# Reading a minibinder's interface with YvrE

The target is the sugar lactone lactonase YvrE from Rhizobium, possibly just one domain of it.

Target sequence: MPRDHRFNDGKVSPERRLWGGTIDTSDHPSETAGLYKLDDNNLELVESGYENANGKAWSADGTIMYYADTARSTIWQYDYDPQSGKLSGKREFVTVDNGNPDGLCADDRKRVYAAISGGARIDVFEPDGQRIAVVALPVPNPKSCTFAPG

Starting minibinder: MDSYYILILDDPDDAEELTEEEVEEAEEDADGDYEVLYVHDDDDGEYQAVIYVDKDNDDFLYARWLP

Co-folded model of the target and the binder:
């Protein structure tokens, strides 16, 4: 990890790997922030080219990882191998408007929830990317969402 | 006292706020099948949204805030 980058957030995958991102703290931020995972005390750069590496969520069966690219208003999805922690098959899940996706979570019904900062809402998506619900919020900038363990 | 929120199914233009009477009816219909979503805002406020979902067919019923 470059010295002028800082680890921004962390989230634990279903198989108990720590994932996080970095933010460029230099005077001229660029798209060099990255998505990292910690695997047996090894910090591995998985993907770079972001300004702010934010929301992360996995499907309940651990086979899909979702990743919020807040600056591009896009949620990406990847095939995820929980045995190795490897990502493949990066493709767009959704692009949102009237705000930017930040924190993500997923439920055991295969749905993805996205806090839409600047949009005062949580968007709810089916696995095919169809938005099936909007939970409008009394706050303009939701930053994260997570389910209580049940 | 509680503020809360509307589920849009199929059409975002159909979003509406529920009245307190509609909330009470929906809570009775859900019969206690719900999930709690914790939401933080950019001012470090913590909020809880209760989301009522029919667990048999995954239909959303409604969501509301808890104080």
């Amino acid at each position: 990890m470059p010295r002028d980058h800082r680890f921004n957030d962390g989230k634990v995958s279903p198989e108990r790997r720590l994932w996080g991102g970095t933010i460029d703290t230099s005077d001229h931020p660029s798209e060099t922030a990255g998505l990292y995972k910690l695997d047996d005390n090894n910090l591995e750069l998985v993907e770079s080219g972001y300004e702010n590496a934010n929301g992360k969520a996995w499907s309940a069966d651990g086979t899909i990882m979702y990743y919020a690219d807040t600056a591009r208003s896009t949620i990406w999805q990847y095939d995820y191998d929980p045995q190795s922690g490897k990502l493949s098959g990066k493709r767009e899940f959704v692009t949102v408007d009237n705000g930017n996706p930040d924190g993500l979570c997923a439920d055991d019904r295969k749905r993805v929830y996205a806090a839409i900062s600047g949009g005062a809402r949580i968007d709810v998506f089916e696995p095919d990317g169809q938005r099936i619900a909007v939970v409008a919020l009394p706050v303009p900038n939701p930053k994260s969402c997570t389910f209580a363990p049940g | 006292m509680d503020s809360y929120y509307i589920l849009i199914l199929d059409d975002p233009d159909d979003a509406e706020e529920l009245t307190e009477e509609e909330v009470e009816e929906a809570e009775e219909d859900a019969d206690g099948d719900y999930e709690v979503l914790y939401v933080h805002d950019d001012d470090d406020g913590e909020y809880q949204a209760v989301i009522y979902v029919d667990k048999d067919n995954d239909d959303f019923l409604y969501a509301r805030w808890l104080p």

Every structure and every effect on binding described here is a computed prediction, not a laboratory measurement.

## The second strand and the first loop

Does L37F+V39A hurt or help binding? It hurts, by prediction, so the starting design remains the incumbent, the best so far. Both positions lie on the binder's second strand, where L37 rests against target I122, C145, T146 and F147, and V39 also meets I122. The candidate cannot be placed reliably on the target. Enlarging one side chain while shrinking the other may spoil a hydrophobic fit, but neither swap can be blamed alone.

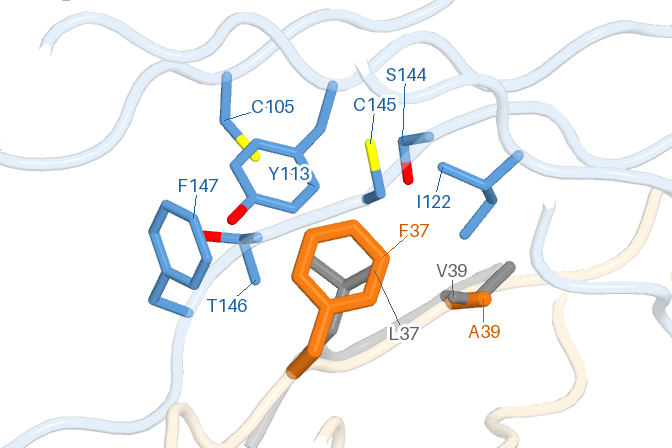
L37F+V39A near target I122, C145, T146 and F147, with old side chains gray, new ones orange and target residues blue. These views use one predicted model apiece and draw its polar contacts as dashes; the text follows the consensus of the predictions, so the two can differ.

Does I8H make this a weaker binder? No, predicted binding is about unchanged, and the incumbent stays. In the binder's first loop, I8 forms a backbone hydrogen bond with target A133, whereas histidine only grazes A133 and V134. Binder F60 also loses target Y113. These contacts seem dispensable here.

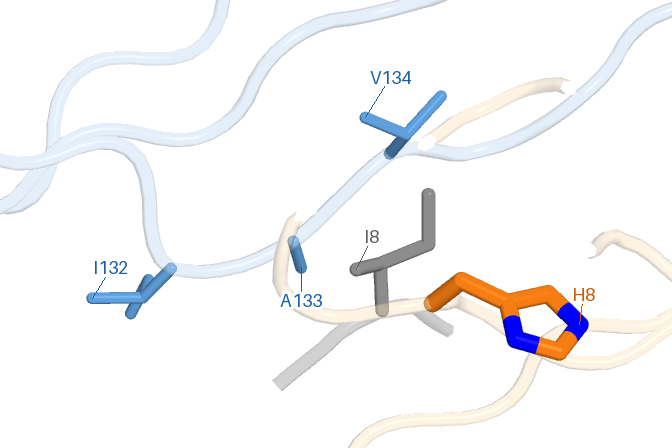
I8H beside target I132, A133 and V134.

Would trading the incumbent for Y5G+L37V improve our hit? No, it is a predicted setback, and we leave it behind. Binder Y5, on the first strand, lies against target A136. Glycine removes that side chain and generally destabilizes strands, while valine shortens the reach of position 37 toward target I122 and F147. Either change could explain why no dependable binding arrangement emerges.

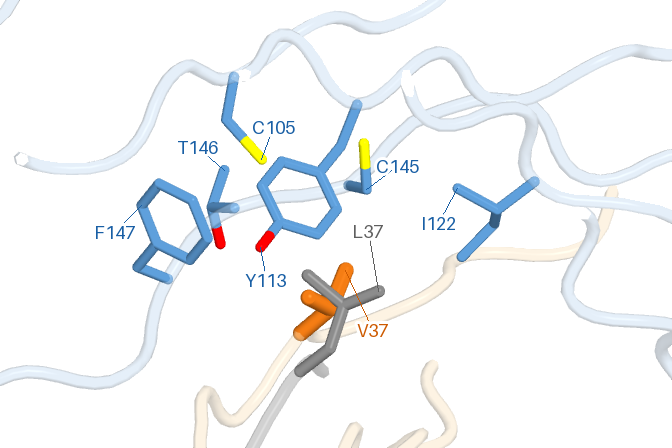
L37V with target Y113, I122, C145 and F147.

Before L9F+Y38W goes on an order sheet, does it hurt binding? No, it is computed to be essentially neutral, and the incumbent holds. Binder position 9 merely brushes target I132 with either side chain. At binder position 38, tryptophan keeps tyrosine's backbone hydrogen bond to target T146 and its contact with A148. The larger side chains find nothing new to hold.

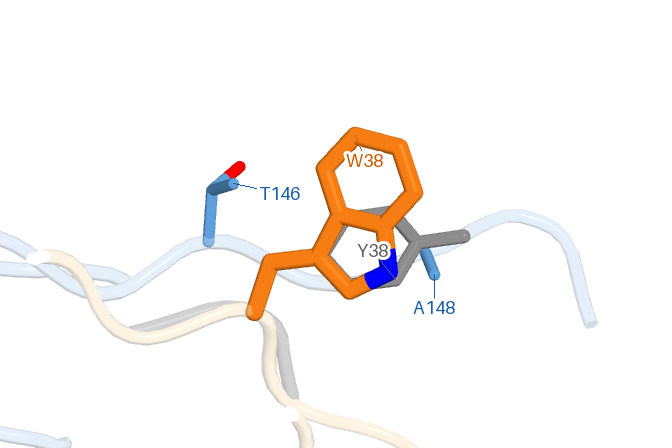
Y38W next to target T146 and A148.

Is binding preserved, improved or reduced after D41S+A63L? Preserved, in the model, and neither swap is kept. On the second strand, serine retains aspartate's contact with target V139 and adds a hydrogen bond to the N141 backbone. On the fourth, leucine gives up alanine's packing against target V135 and only skims A136, L137 and P138.

The binder also shifts. Its K55 backbone bonds to target R109 and its D58 pairs with target R111, but its E35 loses a salt bridge to R109 and its D42 loses hydrogen bonds to N141. Gains and losses plausibly cancel.

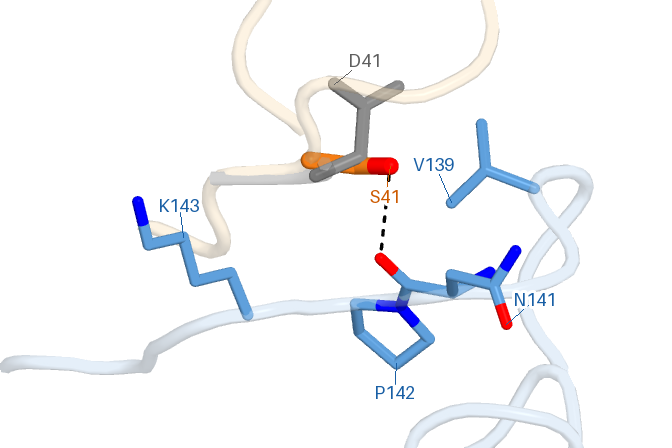
D41S among target V139, N141, P142 and K143.

What happens to binding with L7F+I8M? It is expected to stay put, so the starting design continues. Binder position 7 trades target A133 for V134, V135 and A136. Position 8 loses its backbone bond to A133 and makes only glancing contact with target I132, which may offset the ring's broader packing.

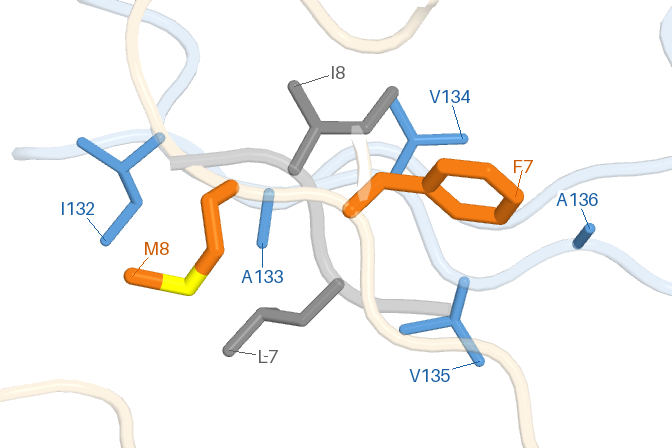
L7F+I8M along target I132 through A136.

## The polar ends of the second strand

Does D33Y+H40T hurt or help? It helps predicted binding, and this candidate becomes the incumbent. Binder D33 has no steady partner, whereas tyrosine reaches target R111 with a hydrogen bond. Threonine keeps histidine's backbone bonds to target K143 and S144 and adds another hydrogen bond to S144. Both new residues also suit a strand, though their contributions cannot be separated.

Elsewhere, binder Y38 gains target P149 and binder W65 gains target V139. Binder E35 loses its salt bridge to target R109, and binder I51 leaves target Y113.

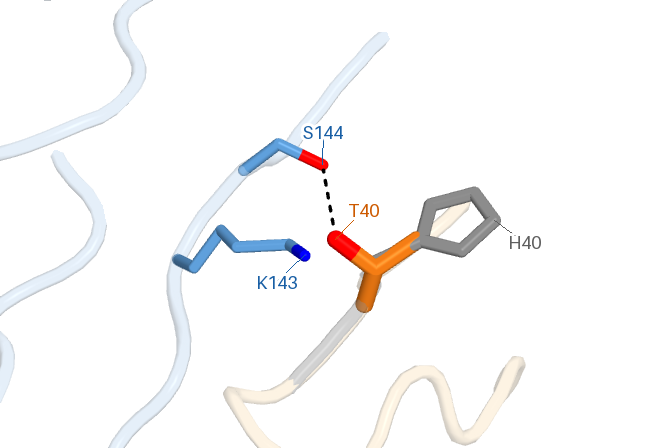
H40T beside target K143 and S144.

Does E35R+W65I weaken the binder? No, it is modelled as stronger, and both swaps carry forward. Binder E35 places a negative charge near target D107. Arginine turns that repulsion into salt bridges with D107 and D108 and lies against F147, despite the target's positive R109 nearby. On the fourth strand, isoleucine keeps tryptophan's contacts with target L137 and P138 but drops V139, while binder V39 regains target I122. Charge matching is the likeliest explanation, although E35R is not tested alone.

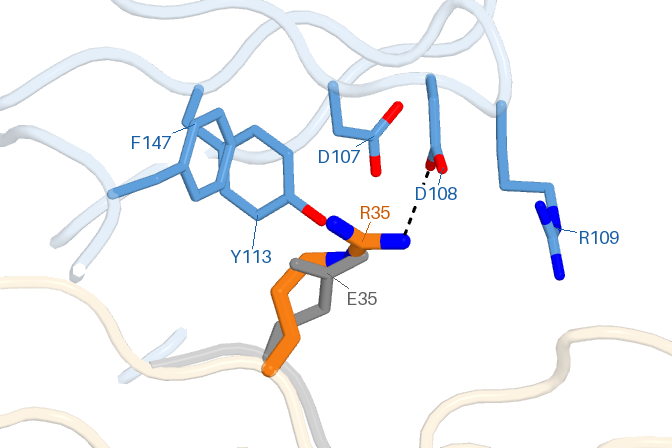
E35R with target D107, D108, R109 and F147.

## The first loop, third strand and helix

Would P12D+A49M improve on the incumbent? No, the prediction is a lateral move, so it is not adopted. Binder P12 touches target R121, while aspartate finds no lasting partner. On the third strand, methionine packs against target I122 and V135, where alanine scarcely reaches V135. Binder L37 and Y47 gain target T146 and P138, respectively. The added packing may only repay the loss of the loop's proline.

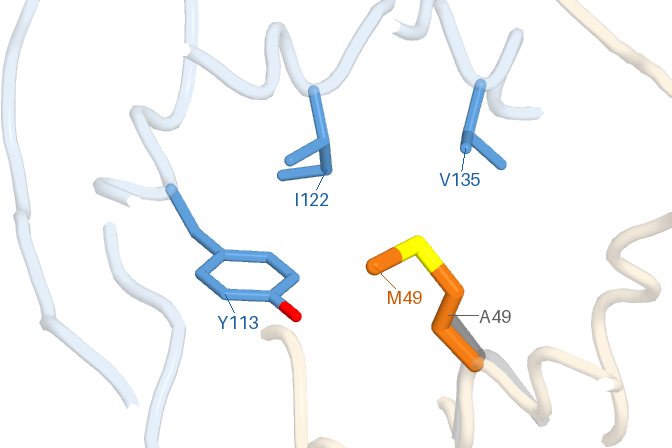
A49M near target Y113, I122 and V135.

Suppose we order L7F+L9I: does binding suffer? No, the computed effect is essentially neutral, and the incumbent stands. Binder L7 now rests on target V135, a contact phenylalanine fails to keep. Position 9 touches the target only lightly either way, with isoleucine skimming just I132. Neither leucine appears to bear much load.

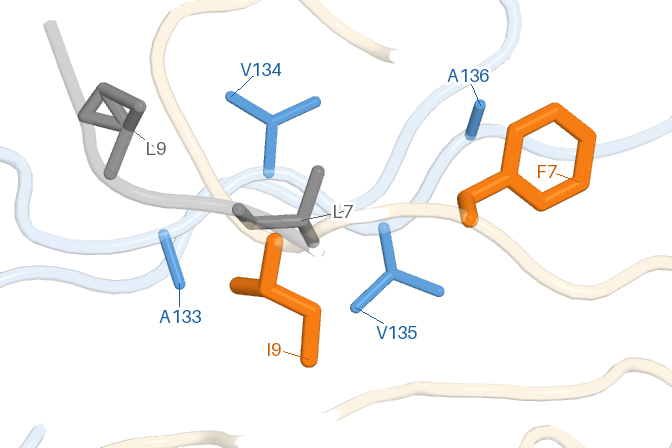
L7F+L9I by target A133 through A136, with the old binder laid onto the new pose.

Does D10P preserve, improve or reduce binding? It preserves predicted binding, without displacing the incumbent. The binder loop keeps its backbone hydrogen bond to target R131, and proline adds contact with I132. Proline has no backbone NH, so the bond presumably uses the carbonyl oxygen that both residues offer.

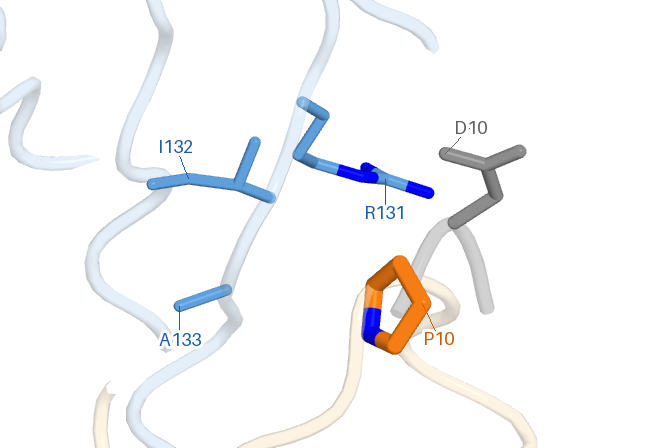
D10P beside target R131, I132 and A133.

Where does binding go with A26I? It likely goes up, according to the model, and this candidate takes over. Position 26 sits in the binder's helix, and neither residue makes steady contact with the target. Elsewhere, binder D10 gains target I132, binder Y47 gains target P138, and binder I65 loses target L137. These contacts do not clearly explain the gain. Better packing within the binder is one possibility.

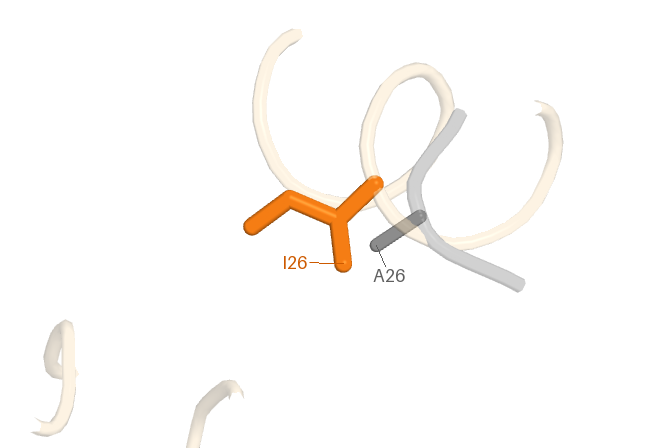
A26I, with no target residue close enough to be drawn.

## The flanking loops and the hydrophobic middle

Does D41T+D58E hurt or help? Neither, by prediction, so both aspartates stay. Binder position 41 still meets target V139. In the loop at binder position 58, glutamate reproduces the packing and salt bridge with target R109 and the backbone bond to R111. The same charge on a longer arm seems to serve equally well.

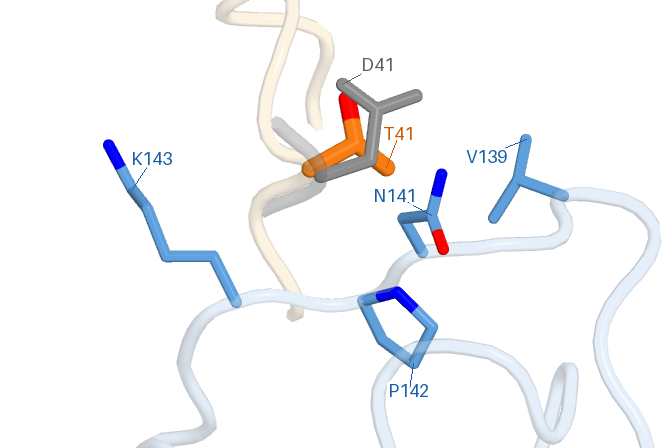
D41T among target V139, N141, P142 and K143.

Does F60A make a weaker binder? Yes, weaker in the model, and phenylalanine is retained. From a binder loop, its ring nestles against target R111, Y113, V124 and A133. Alanine manages only a faint touch on A133, and a new contact between binder P12 and target R131 does not compensate. Because this swap comes alone, it suggests that the ring's packing matters.

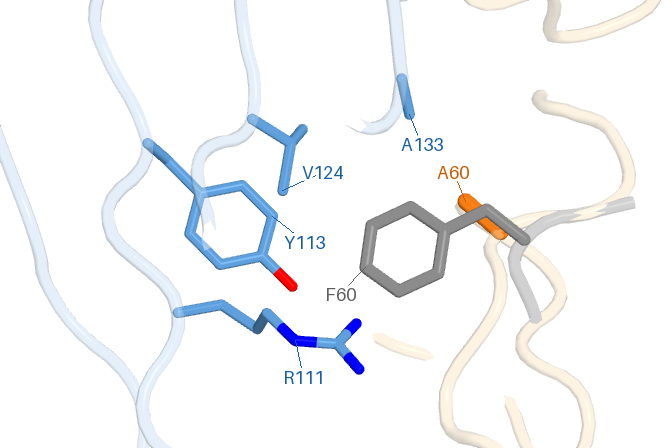
F60A with target R111, Y113, V124 and A133.

Would moving to L37Y+D42E improve our hit? No, it is a large predicted setback, and the incumbent remains. Binder L37 now lies against target Y113 and F147. Tyrosine keeps both, adds C105 and hydrogen bonds to Y113. Glutamate at binder position 42 keeps aspartate's bonds and packing with target N141, while binder R35 loses its packing on target D107.

The contacts hardly account for so large a drop. Both candidates with a ring at position 37 fare worse, which hints at a shape mismatch, but D42E may contribute.

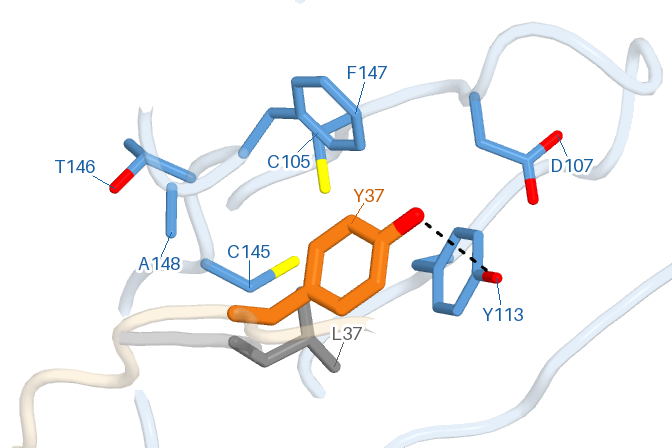
L37Y near target C105, D107, Y113 and F147.

Before we order L9S+D10P, does it cost any binding? No, it is expected to be about neutral, and the incumbent is unchanged. Serine keeps the backbone bond that binder L9 now makes with target V134, and proline keeps aspartate's contacts with target R131 and I132. Binder P12 moves from target R121 to R131, and binder L37 picks up target I122 and C145. This stretch of loop seems to hold mainly through its backbone.

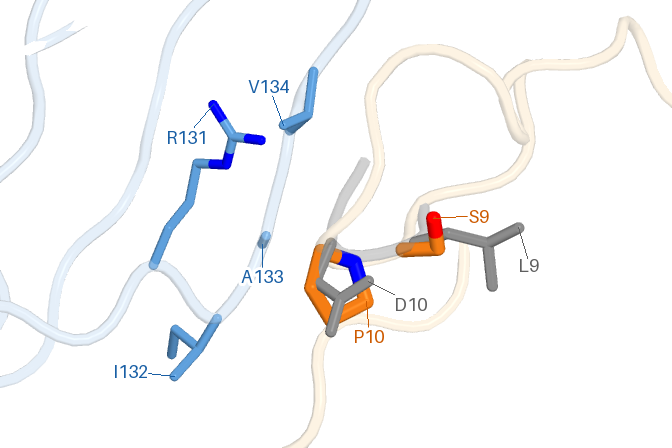
L9S+D10P along target R131 through V134.

Is binding preserved, improved or reduced following V39Y+F60W? Greatly reduced, the model predicts, and the candidate is dropped. Binder V39 sits against target I122, and binder F60 covers the patch around target Y113 and V124. With both enlarged, no trustworthy placement on the target is found. Crowding is a reasonable guess, though we cannot assign it to either site.

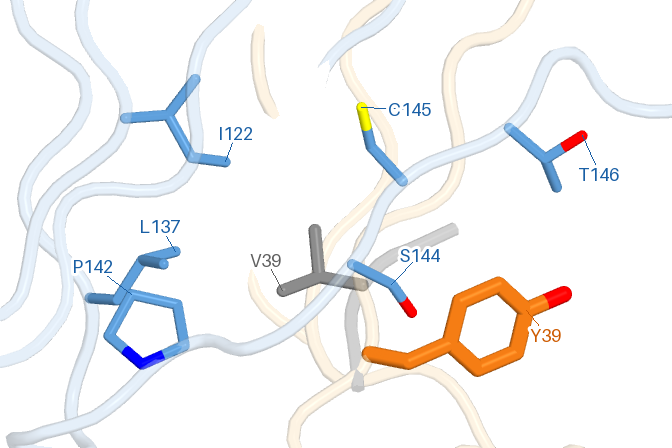
V39Y with target I122, L137, P142 and C145.

## The whole interface

The best design is the A26I candidate, which also carries D33Y+H40T and E35R+W65I. Its predicted binding is far better than the starting design's, and its interface is modelled with confidence.

Final sequence: MDSYYILILDDPDDAEELTEEEVEEIEEDADGYYRVLYVTDDDDGEYQAVIYVDKDNDDFLYARILP

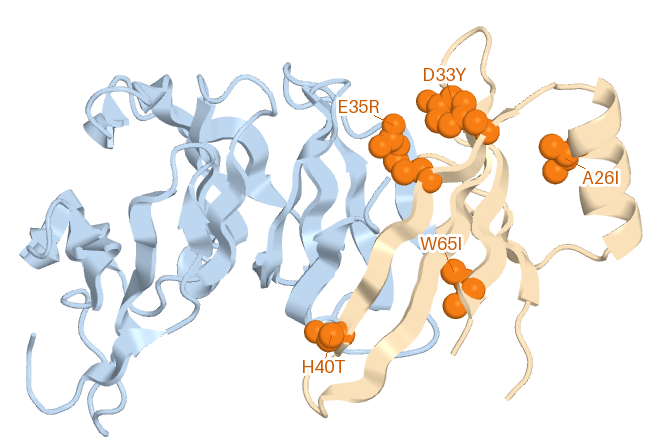
The final complex, with the target pale blue, the binder pale orange and side chains that differ from the start as orange spheres.

So what does this target want? The predictions favor a binder strand whose backbone, at V36, Y38 and T40, pairs with target A148, T146, S144 and K143. Along it, they favor a positive side chain at 35 facing target D107 and D108, and a small hydroxyl-bearing one at 40 beside S144. Each arrives with a companion swap, so the credit is shared, although Y33's bond to target R111 does not persist in the final model. Acidic binder residues at 44 and 58 meet target K143 and R109, and isoleucine at 26 appears to help indirectly.

For hydrophobic packing, the predictions favor leucine at binder position 37, valine at 39 and phenylalanine at 60. Positions 7 through 10 tolerate varied swaps without gain. The changes to avoid are stripping the ring from 60 and, on the evidence of paired swaps, shortening 37 or putting bulkier aromatics at 37, 39 or 60.